A methionine in the C-terminal tail, just ahead of the closing run of glycines, is the most distinctive residue of this site on the molybdopterin synthase sulfur carrier subunit from unclassified Bacillota. The binder is an 81-residue helical miniprotein. All structures and binding effects described here are computed, with designs compared by a model's assessment of the interface, and none is measured.

Target sequence: MVKVKVKVVANICDLVAGGADQEISMPADSTLADLLQKLIADSGEKFRHRIFSEDSQESDVVRKDIRLLINGRDYIFVEGLDSLLEDGDRVSIMPLMGGG

Starting binder sequence: SYSEEEAKAILKRFIAALYRFAGKGRPSEEEFEEIKELLKLMLEAGYSEEFIREYFEILKMLADDEEQKRRVEELEKEVLG

Co-folded model of the target and the binder:
């Protein structure tokens, strides 16, 4: 098992069970995708739709206005949704801000 | 005053610092000073106080503990008054 510190910030935290600041235990070799699915299972479809596009054919497409950080790095520069989680990792889920 | 390109560059520098804050949990005093100076530069470059306030809320939520939140609150007072 690995323990991951999860920060869900801004108004996204209103949609997540367990609140804005959580520590979640995941099986070894879990990915960022696995973590997101656990959060969705705990939180429900409103959270899923805030994070993932509602395109029914591409259920694993993250919305363009969402940033997912692993230890301060944008997940796209790691291994995307396939990024492996390690014990002590910090995952931040936040909205895009500042028009960039 | 700053050009549009200069304002965007300042914001980009701040976002990089914000990401480092999110990843560290306990930033150094030097890193807190960097965040303070970048937010002051953003105000000078024409970003609104409301926009800056939203980033302070993000910083407070990213803080690891009450000590870190208090340091962010002190920074907010220094930048916004």
């Amino acid at each position: 098992m690995v323990k991951v510190k999860v920060k869900v910030v801004a108004n996204i935290c209103d949609l997540v069970a367990g609140g804005a600041d959580q520590e979640i235990s995941m099986p070894a070799d879990s990915t960022l995708a696995d973590l997101l699915q656990k959060l969705i299972a705990d939180s429900g479809e409103k959270f899923r739709h805030r994070i993932f596009s509602e395109d029914s054919q591409e259920s694993d497409v993250v919305r363009k206005d969402i940033r997912l950080l692993i230890n301060g790095r944008d997940y796209i520069f790691v291994e995307g949704l396939d990024s492996l989680l390690e014990d002590g990792d910090r995952v931040s889920i936040m909205p895009l801000m500042g028009g960039g | 005053s700053y050009s549009e390109e200069e304002a965007k560059a300042i914001l980009k520098r701040f976002i990089a610092a914000l990401y480092r804050f999110a990843g560290k949990g306990r930033p150094s005093e030097e890193e807190f000073e960097e965040i303070k100076e970048l937010l002051k530069l953003m105000l000078e470059a024409g970003y609104s106080e409301e926009f800056i306030r939203e980033y302070f809320e993000i910083l407070k939520m990213l803080a690891d503990d009450e000590e870190q939140k208090r340091r962010v609150e002190e920074l907010e007072k220094e930048v916004l008054g």

Initially, binder helix 3 lies against the target's tail: Phe51 touches Gly98, while Glu54, Tyr55 and Ile58 surround Met97. Binder Ile58, Met61 and Leu62 cover target Val9, and the following loop meets target Lys7 and Arg90. From helix 1, Tyr19 rests on target Leu69. Every substitution is made in the binder and compared with the current lead, at first the starting design.

In trial 1, E54Q+M61Q is predicted to bind more tightly and becomes the current lead. Gln54 lies against target Met97 as glutamate did. Gln61 keeps methionine's contact with target Val9 and backbone hydrogen bond to Lys7, but trades contact with Cys13 for a hydrogen bond to the Ala10 backbone. An amide of similar reach plausibly suits this spot, although neither substitution is tested alone.

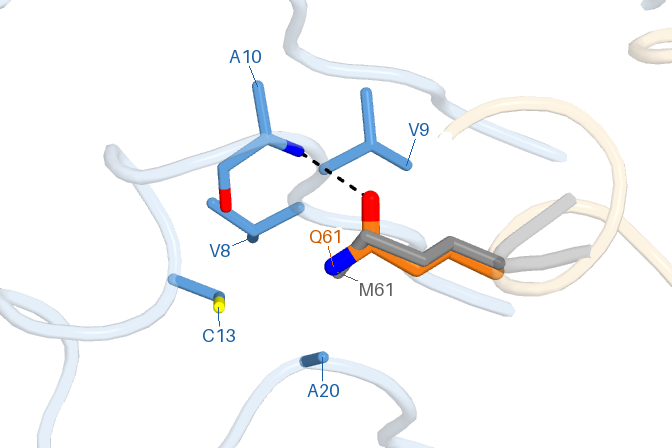
M61Q beside target Val9, Ala10 and Cys13, with the old side chain in gray, the new one in orange and target residues in blue. Dashes in these pictures mark polar contacts in a single prediction; the discussion ignores those that don't recur across predictions.

Trial 2, G25H+F51M+I58K+Q61L, is far inferior by the score and yields no reliable model of the complex. Lys58 brings a charge to where isoleucine covered target Val9, Ala10 and Met97, and the Leu61 side chain cannot hydrogen-bond to Ala10. Either could hurt, but the cause is not isolated.

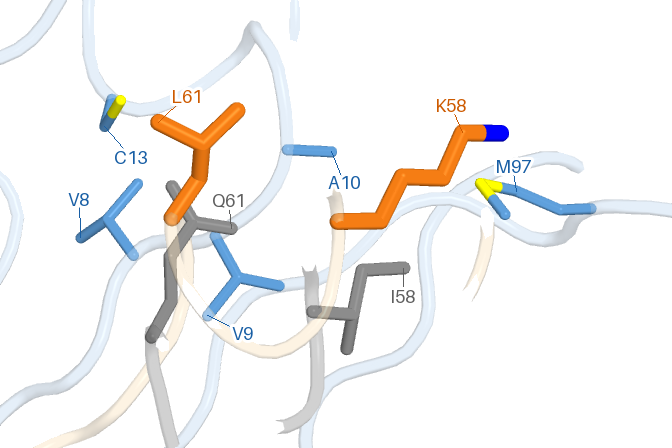
I58K and Q61L overlaid on the lead's pose, with target Val9, Ala10, Cys13 and Met97.

With Q61N, trial 3 is predicted to bind much more weakly. Asparagine still touches target Val9, but the hydrogen bonds to Lys7 and Ala10 disappear, as does the contact of binder Ile58 with Ala10. The amide is now one methylene closer to the helix, which suggests that reach matters here.

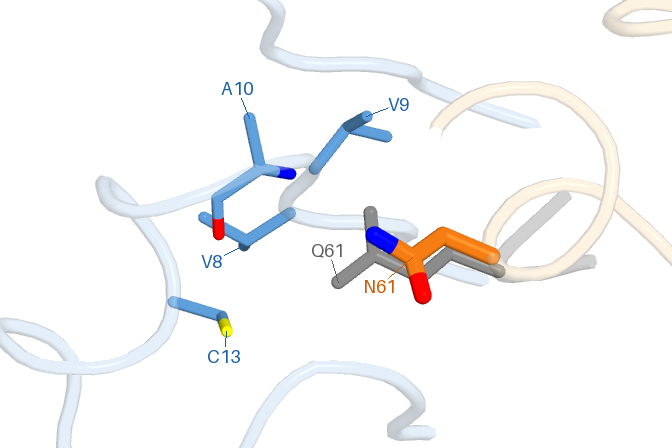
Q61N with target Val8, Val9, Ala10 and Cys13.

Trial 4 introduces Y19T, which is far inferior by the score. The helix 1 tyrosine had rested on target Leu69, and without it the binder has no dependable placement. A short, β-branched threonine probably cannot span the gap to that hydrophobic surface, and it is also less comfortable in a helix.

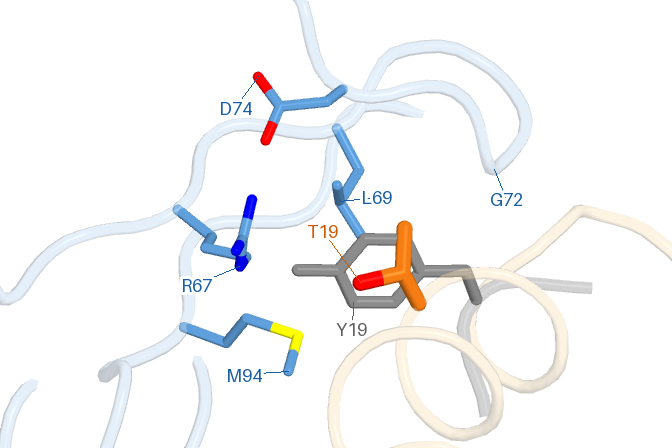
Y19T near target Arg67, Leu69 and Met94.

Y55W, in trial 5, is predicted to bind more weakly. Tryptophan still leans on target Met97 but lacks tyrosine's hydrogen bond to its backbone, suggesting that a larger ring cannot make up for the hydroxyl. Farther away, binder Gly23 loses a backbone hydrogen bond to target Arg90, and binder Asp64 a salt bridge to target Lys5.

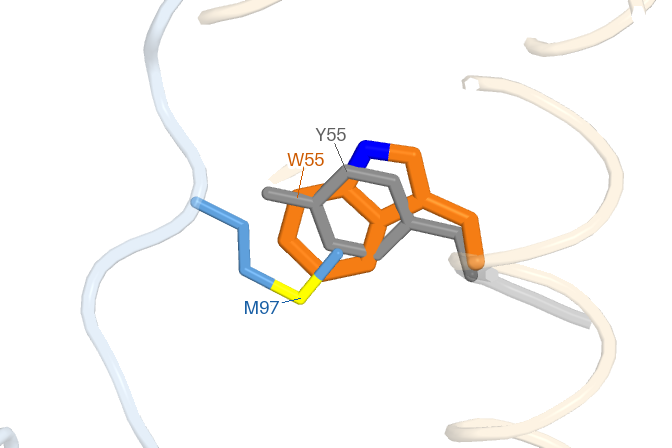
Y55W beside target Met97.

Trial 6 combines F51Y+Y55R+A63Q+D64N and is much inferior by the score. The hydrogen bond to the target Met97 backbone passes from position 55 to Tyr51, which gives up phenylalanine's packing on Met97 and Gly98. Gln63 keeps its backbone bond to target Lys7, while neutral Asn64 exchanges salt bridges with Lys5 and Arg90 for a hydrogen bond to Lys7. Binder Ile15 and Leu18 now reach target Met97, but Gly23 and Leu62 lose contacts. Removing an acid opposite a basic patch is one plausible cost among several.

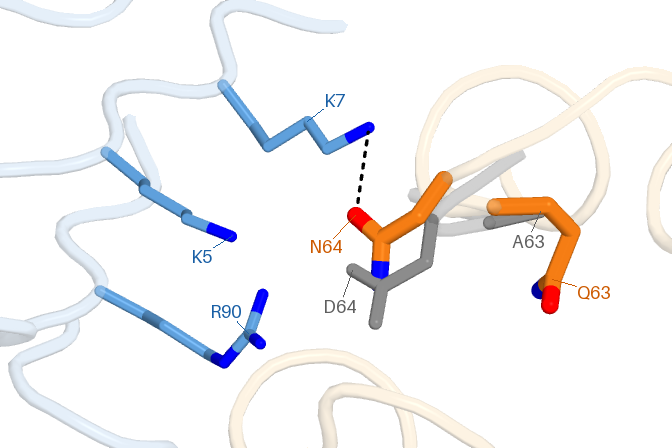
D64N and A63Q with target Lys5, Lys7 and Arg90.

For Y19F+G23P+A63V+D64E in trial 7, predicted binding is far weaker, and no convincing complex emerges. Phe19 and Glu64 preserve the ring and the charge, whereas proline could distort the end of helix 1, where the Gly23 backbone bonded to target Arg90. Val63 adds branching at a backbone contact with target Lys7. Their effects cannot be separated.

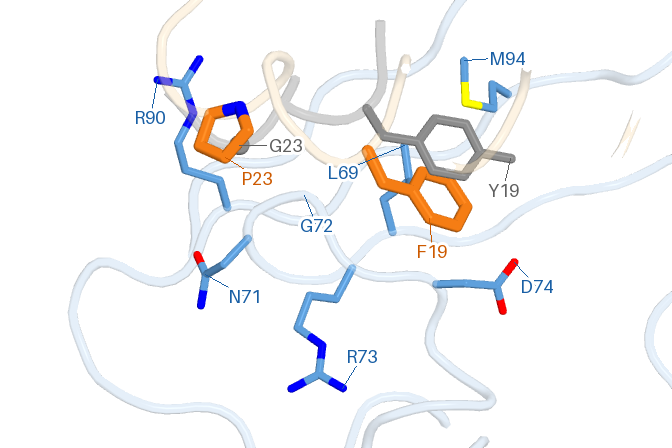
Y19F and G23P near target Leu69, Asn71, Gly72 and Arg90.

Trial 8, K24S, is level with the current lead by the score and is not retained. The lysine at the end of helix 1 only grazed target Arg90, and serine makes no lasting contact, so this side chain appears dispensable. Elsewhere, binder Leu11 comes to touch target Gly98.

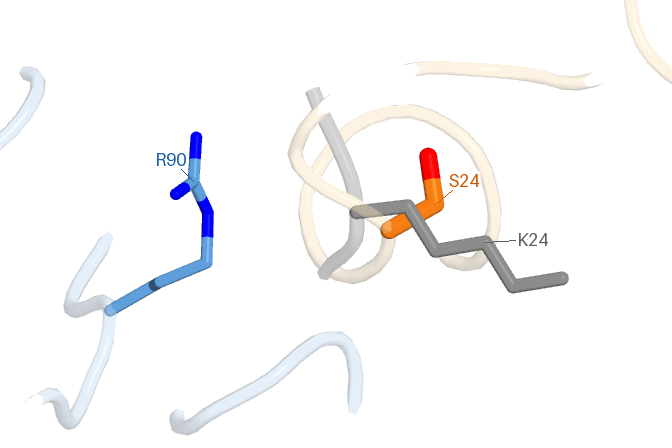
K24S near target Arg90.

G25Q in trial 9 leaves predicted binding essentially unchanged and is not carried forward. This loop position brushes target Arg90 as glycine, and Lys5 as well as glutamine. The backbone bond to Arg90 shifts from binder Gly23 to Lys24, and binder Asp64 gains a salt bridge to target Lys7, apparently without net benefit.

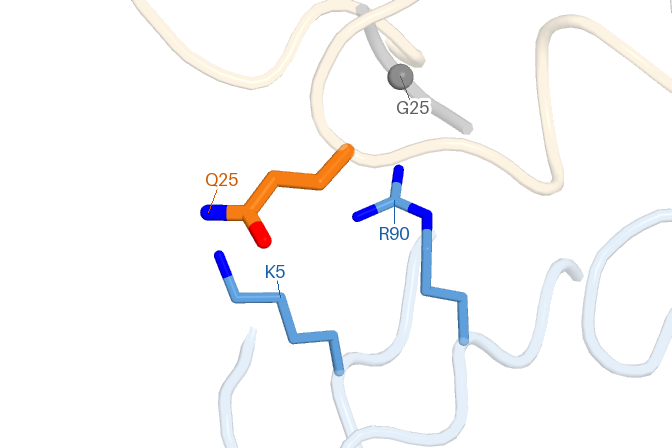
G25Q near target Lys5 and Arg90.

In trial 10, A22K is predicted to bind far more weakly, with no trustworthy binding arrangement. The backbone of binder Ala22 hydrogen-bonds to target Arg90, holding this part of helix 1 close to the target's strands. A long, positive side chain probably finds too little room there and may be repelled by nearby basic residues.

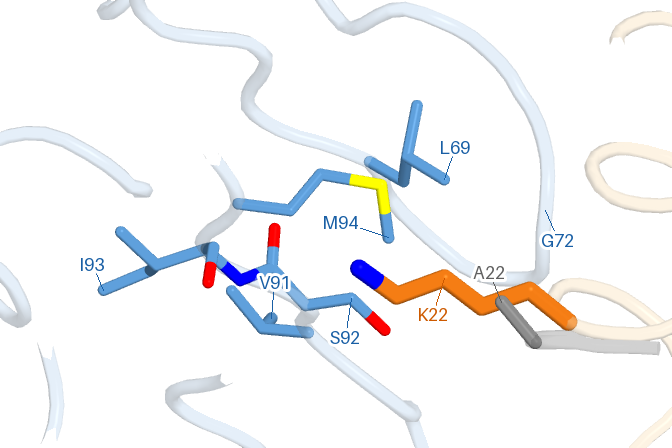
A22K overlaid on the lead's pose, with target Leu69, Gly72, Ser92 and Met94.

Trial 11 makes Y19K+G23S+Y55H+A63G, a combination far inferior by the score, and the binder's position becomes uncertain. It replaces the tyrosines facing target Leu69 and Met97, and alters residues whose backbones bond to Arg90 and Lys7. Each tyrosine has proved sensitive alone, so their joint loss is a likely explanation.

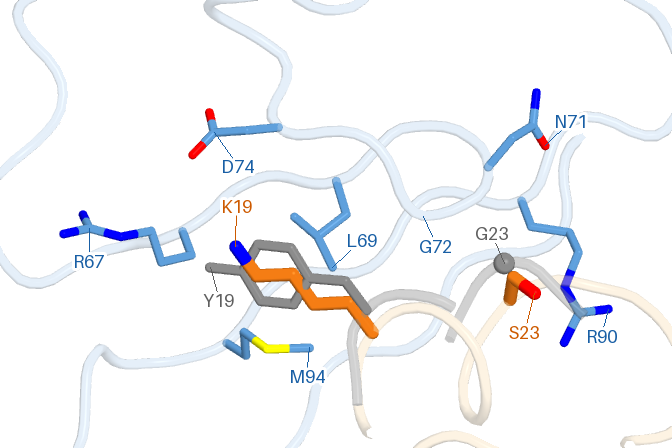
Y19K and G23S overlaid on the lead's pose, with target Arg67, Leu69, Arg90 and Met94.

F51L, in trial 12, is superior by the score and is carried forward. Leucine keeps the phenylalanine's contacts with target Met97 and Gly98, and binder Leu11 now reaches Gly98 too. The smaller hydrophobe may let the tail settle more snugly between helices 1 and 3. However, the same Leu11 contact brought no gain in trial 8, so the contacts do not fully explain the result.

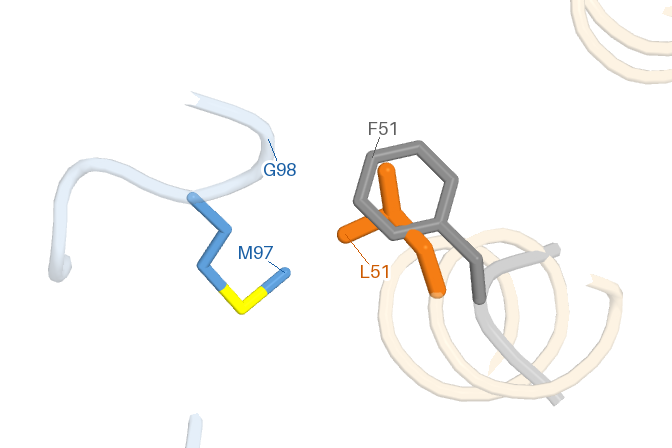
F51L beside target Met97 and Gly98.

Trial 13 adds L11F, which is predicted to bind more tightly and gives the new current lead. Where leucine touched only target Gly98, the ring on helix 1 extends across Leu96, Gly98 and Gly99, and binder Ile15 also meets Leu96. Glycines leave their backbone exposed, offering a surface that a flat aromatic ring is likely to cover well.

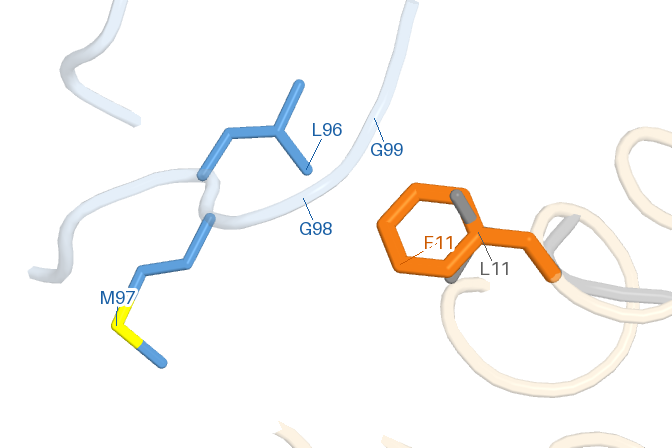
L11F along the target's tail from Leu96 to Gly99.

With Y19G+A22R+L51F+A63L, trial 14 is predicted to bind much more weakly, and no reliable complex is obtained. Gly19 removes the side chain that lay on target Arg67 and Leu69, while Arg22 places a long cation near target Arg90. Phe51 undoes an earlier gain, and Leu63 enlarges the loop beside target Lys7. Several liabilities probably coincide.

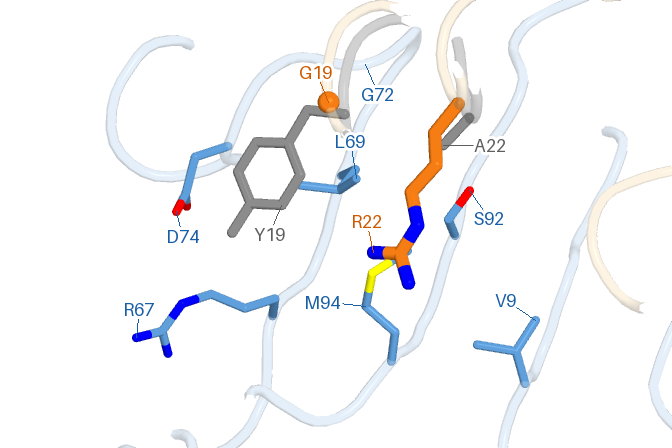
A22R and Y19G overlaid on the lead's pose, with target Arg67, Leu69, Ser92 and Met94.

Trial 15, K60R, makes no appreciable difference by the score, and lysine stays. Neither side chain at this helix 3 position holds a contact with the target, consistent with a neutral exchange of like charges.

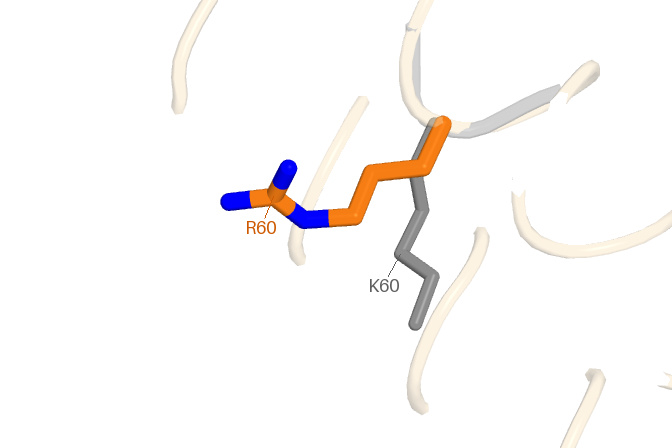
K60R, with no target residue close enough to be drawn.

A22R+K24F, in trial 16, is far inferior by the score. Both positions lose their backbone hydrogen bonds to target Arg90. Arg22 instead packs against target Lys7 and hydrogen-bonds to Gly72 and Ser92, Phe24 touches target Asn71, and binder Tyr19 gains a hydrogen bond to target Arg67. Yet Arg22 also sits close to the positive charges of Lys7 and Arg90, and that repulsion may outweigh the added contacts.

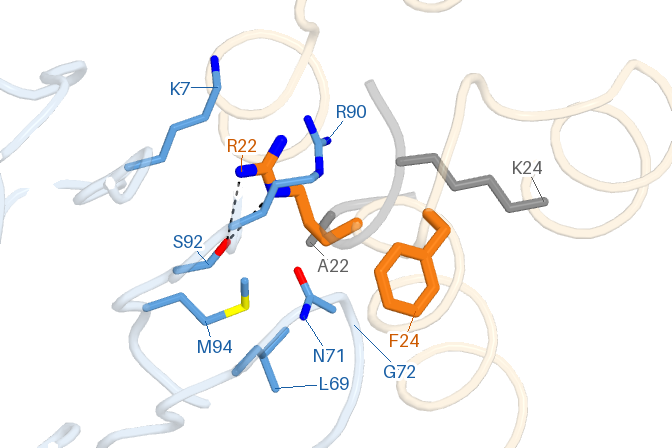
A22R and K24F with target Lys7, Asn71, Gly72, Arg90 and Ser92.

Trial 17 brings P27A+E37N+E57V+L62F; the variant is predicted to bind more tightly and becomes the current lead. Positions 27, 37 and 57 make no persistent target contact before or after. Phe62 keeps leucine's contacts with target Lys7, Val9 and Met94, adding packing on Ser92 and a backbone hydrogen bond to Lys7. Binder Leu18 and Tyr19 also reach target Met94, and Gly23 bonds to target Arg90 again. Fuller coverage of the strand surface is a reasonable inference, but Phe62 is not tested alone and the other substitutions may act through the binder's fold.

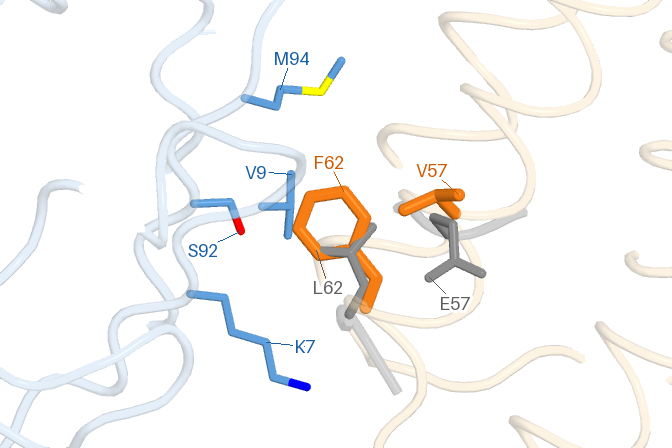
L62F and E57V with target Lys7, Val9, Ser92 and Met94.

In trial 18, Q54S is about equal to the current lead by the score and is not kept. Serine touches target Met97 just as glutamine does, suggesting that neither the length nor the amide of Gln54 is essential.

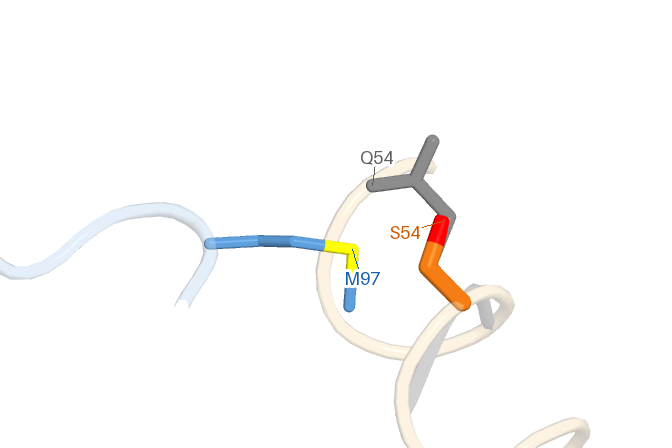
Q54S beside target Met97.

F11L+A22R, in trial 19, is predicted to bind far more weakly and leaves the binder without a credible placement. Leu11 gives up the ring that covered target Leu96 and Gly99, and Arg22 again brings bulk and positive charge near target Arg90. Earlier leads were well placed with Leu11, so Arg22 is the stronger suspect, though it is not isolated.

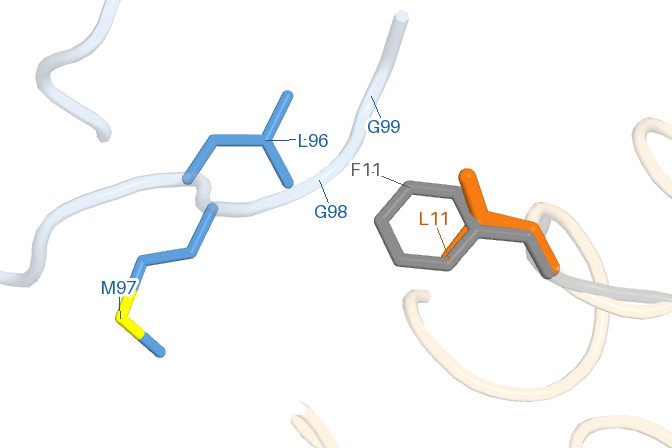
F11L overlaid on the lead's pose, with the target's tail from Leu96 to Gly99.

The best design overall is that of trial 17, carrying L11F+P27A+E37N+F51L+E54Q+E57V+M61Q+L62F. It is far superior to the starting design by the score, and its interface is modelled with confidence.

Final binder sequence: SYSEEEAKAIFKRFIAALYRFAGKGRASEEEFEEIKNLLKLMLEAGYSEELIRQYFVILKQFADDEEQKRRVEELEKEVLG

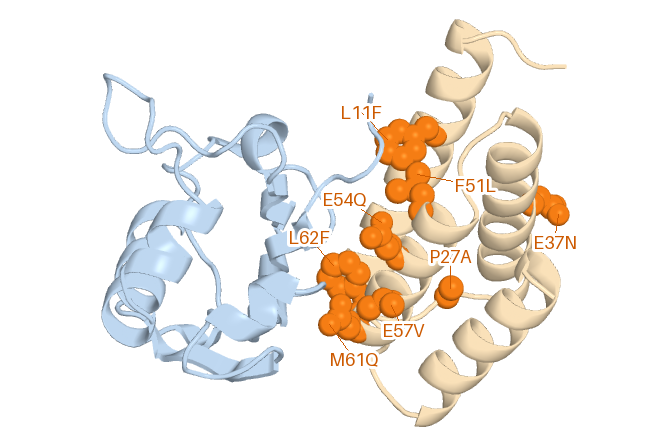
The whole final complex, with the target in pale blue, the binder in pale orange and the side chains that differ from the start as orange spheres.

The predictions favor a binder that holds the target's tail between helices while covering the neighbouring strands. Along the tail, they favor an aromatic ring at binder position 11 against target Leu96 and Gly99, leucine over phenylalanine at 51, and tyrosine at 55 to pack on target Met97 and hydrogen-bond to its backbone. Toward the strands, the favored design has a large aromatic, Tyr19, over target Arg67, Leu69 and Met94, with hydrophobic Ile58 and Phe62 around target Val9. Glutamine at 61 has the reach to bond to the target Ala10 backbone.

At the basic patch of target Lys7 and Arg90, the predictions favor small residues at binder positions 22 and 23, intact backbone hydrogen bonds there and at 61 to 63, and probably the negative charge of Asp64. Positions 24, 25, 54 and 60 tolerate the single substitutions tried. The changes to avoid for predicted binding are a long positive side chain at 22, a small residue at 19, a shortened amide at 61 and the loss of the hydrogen-bonding tyrosine at 55.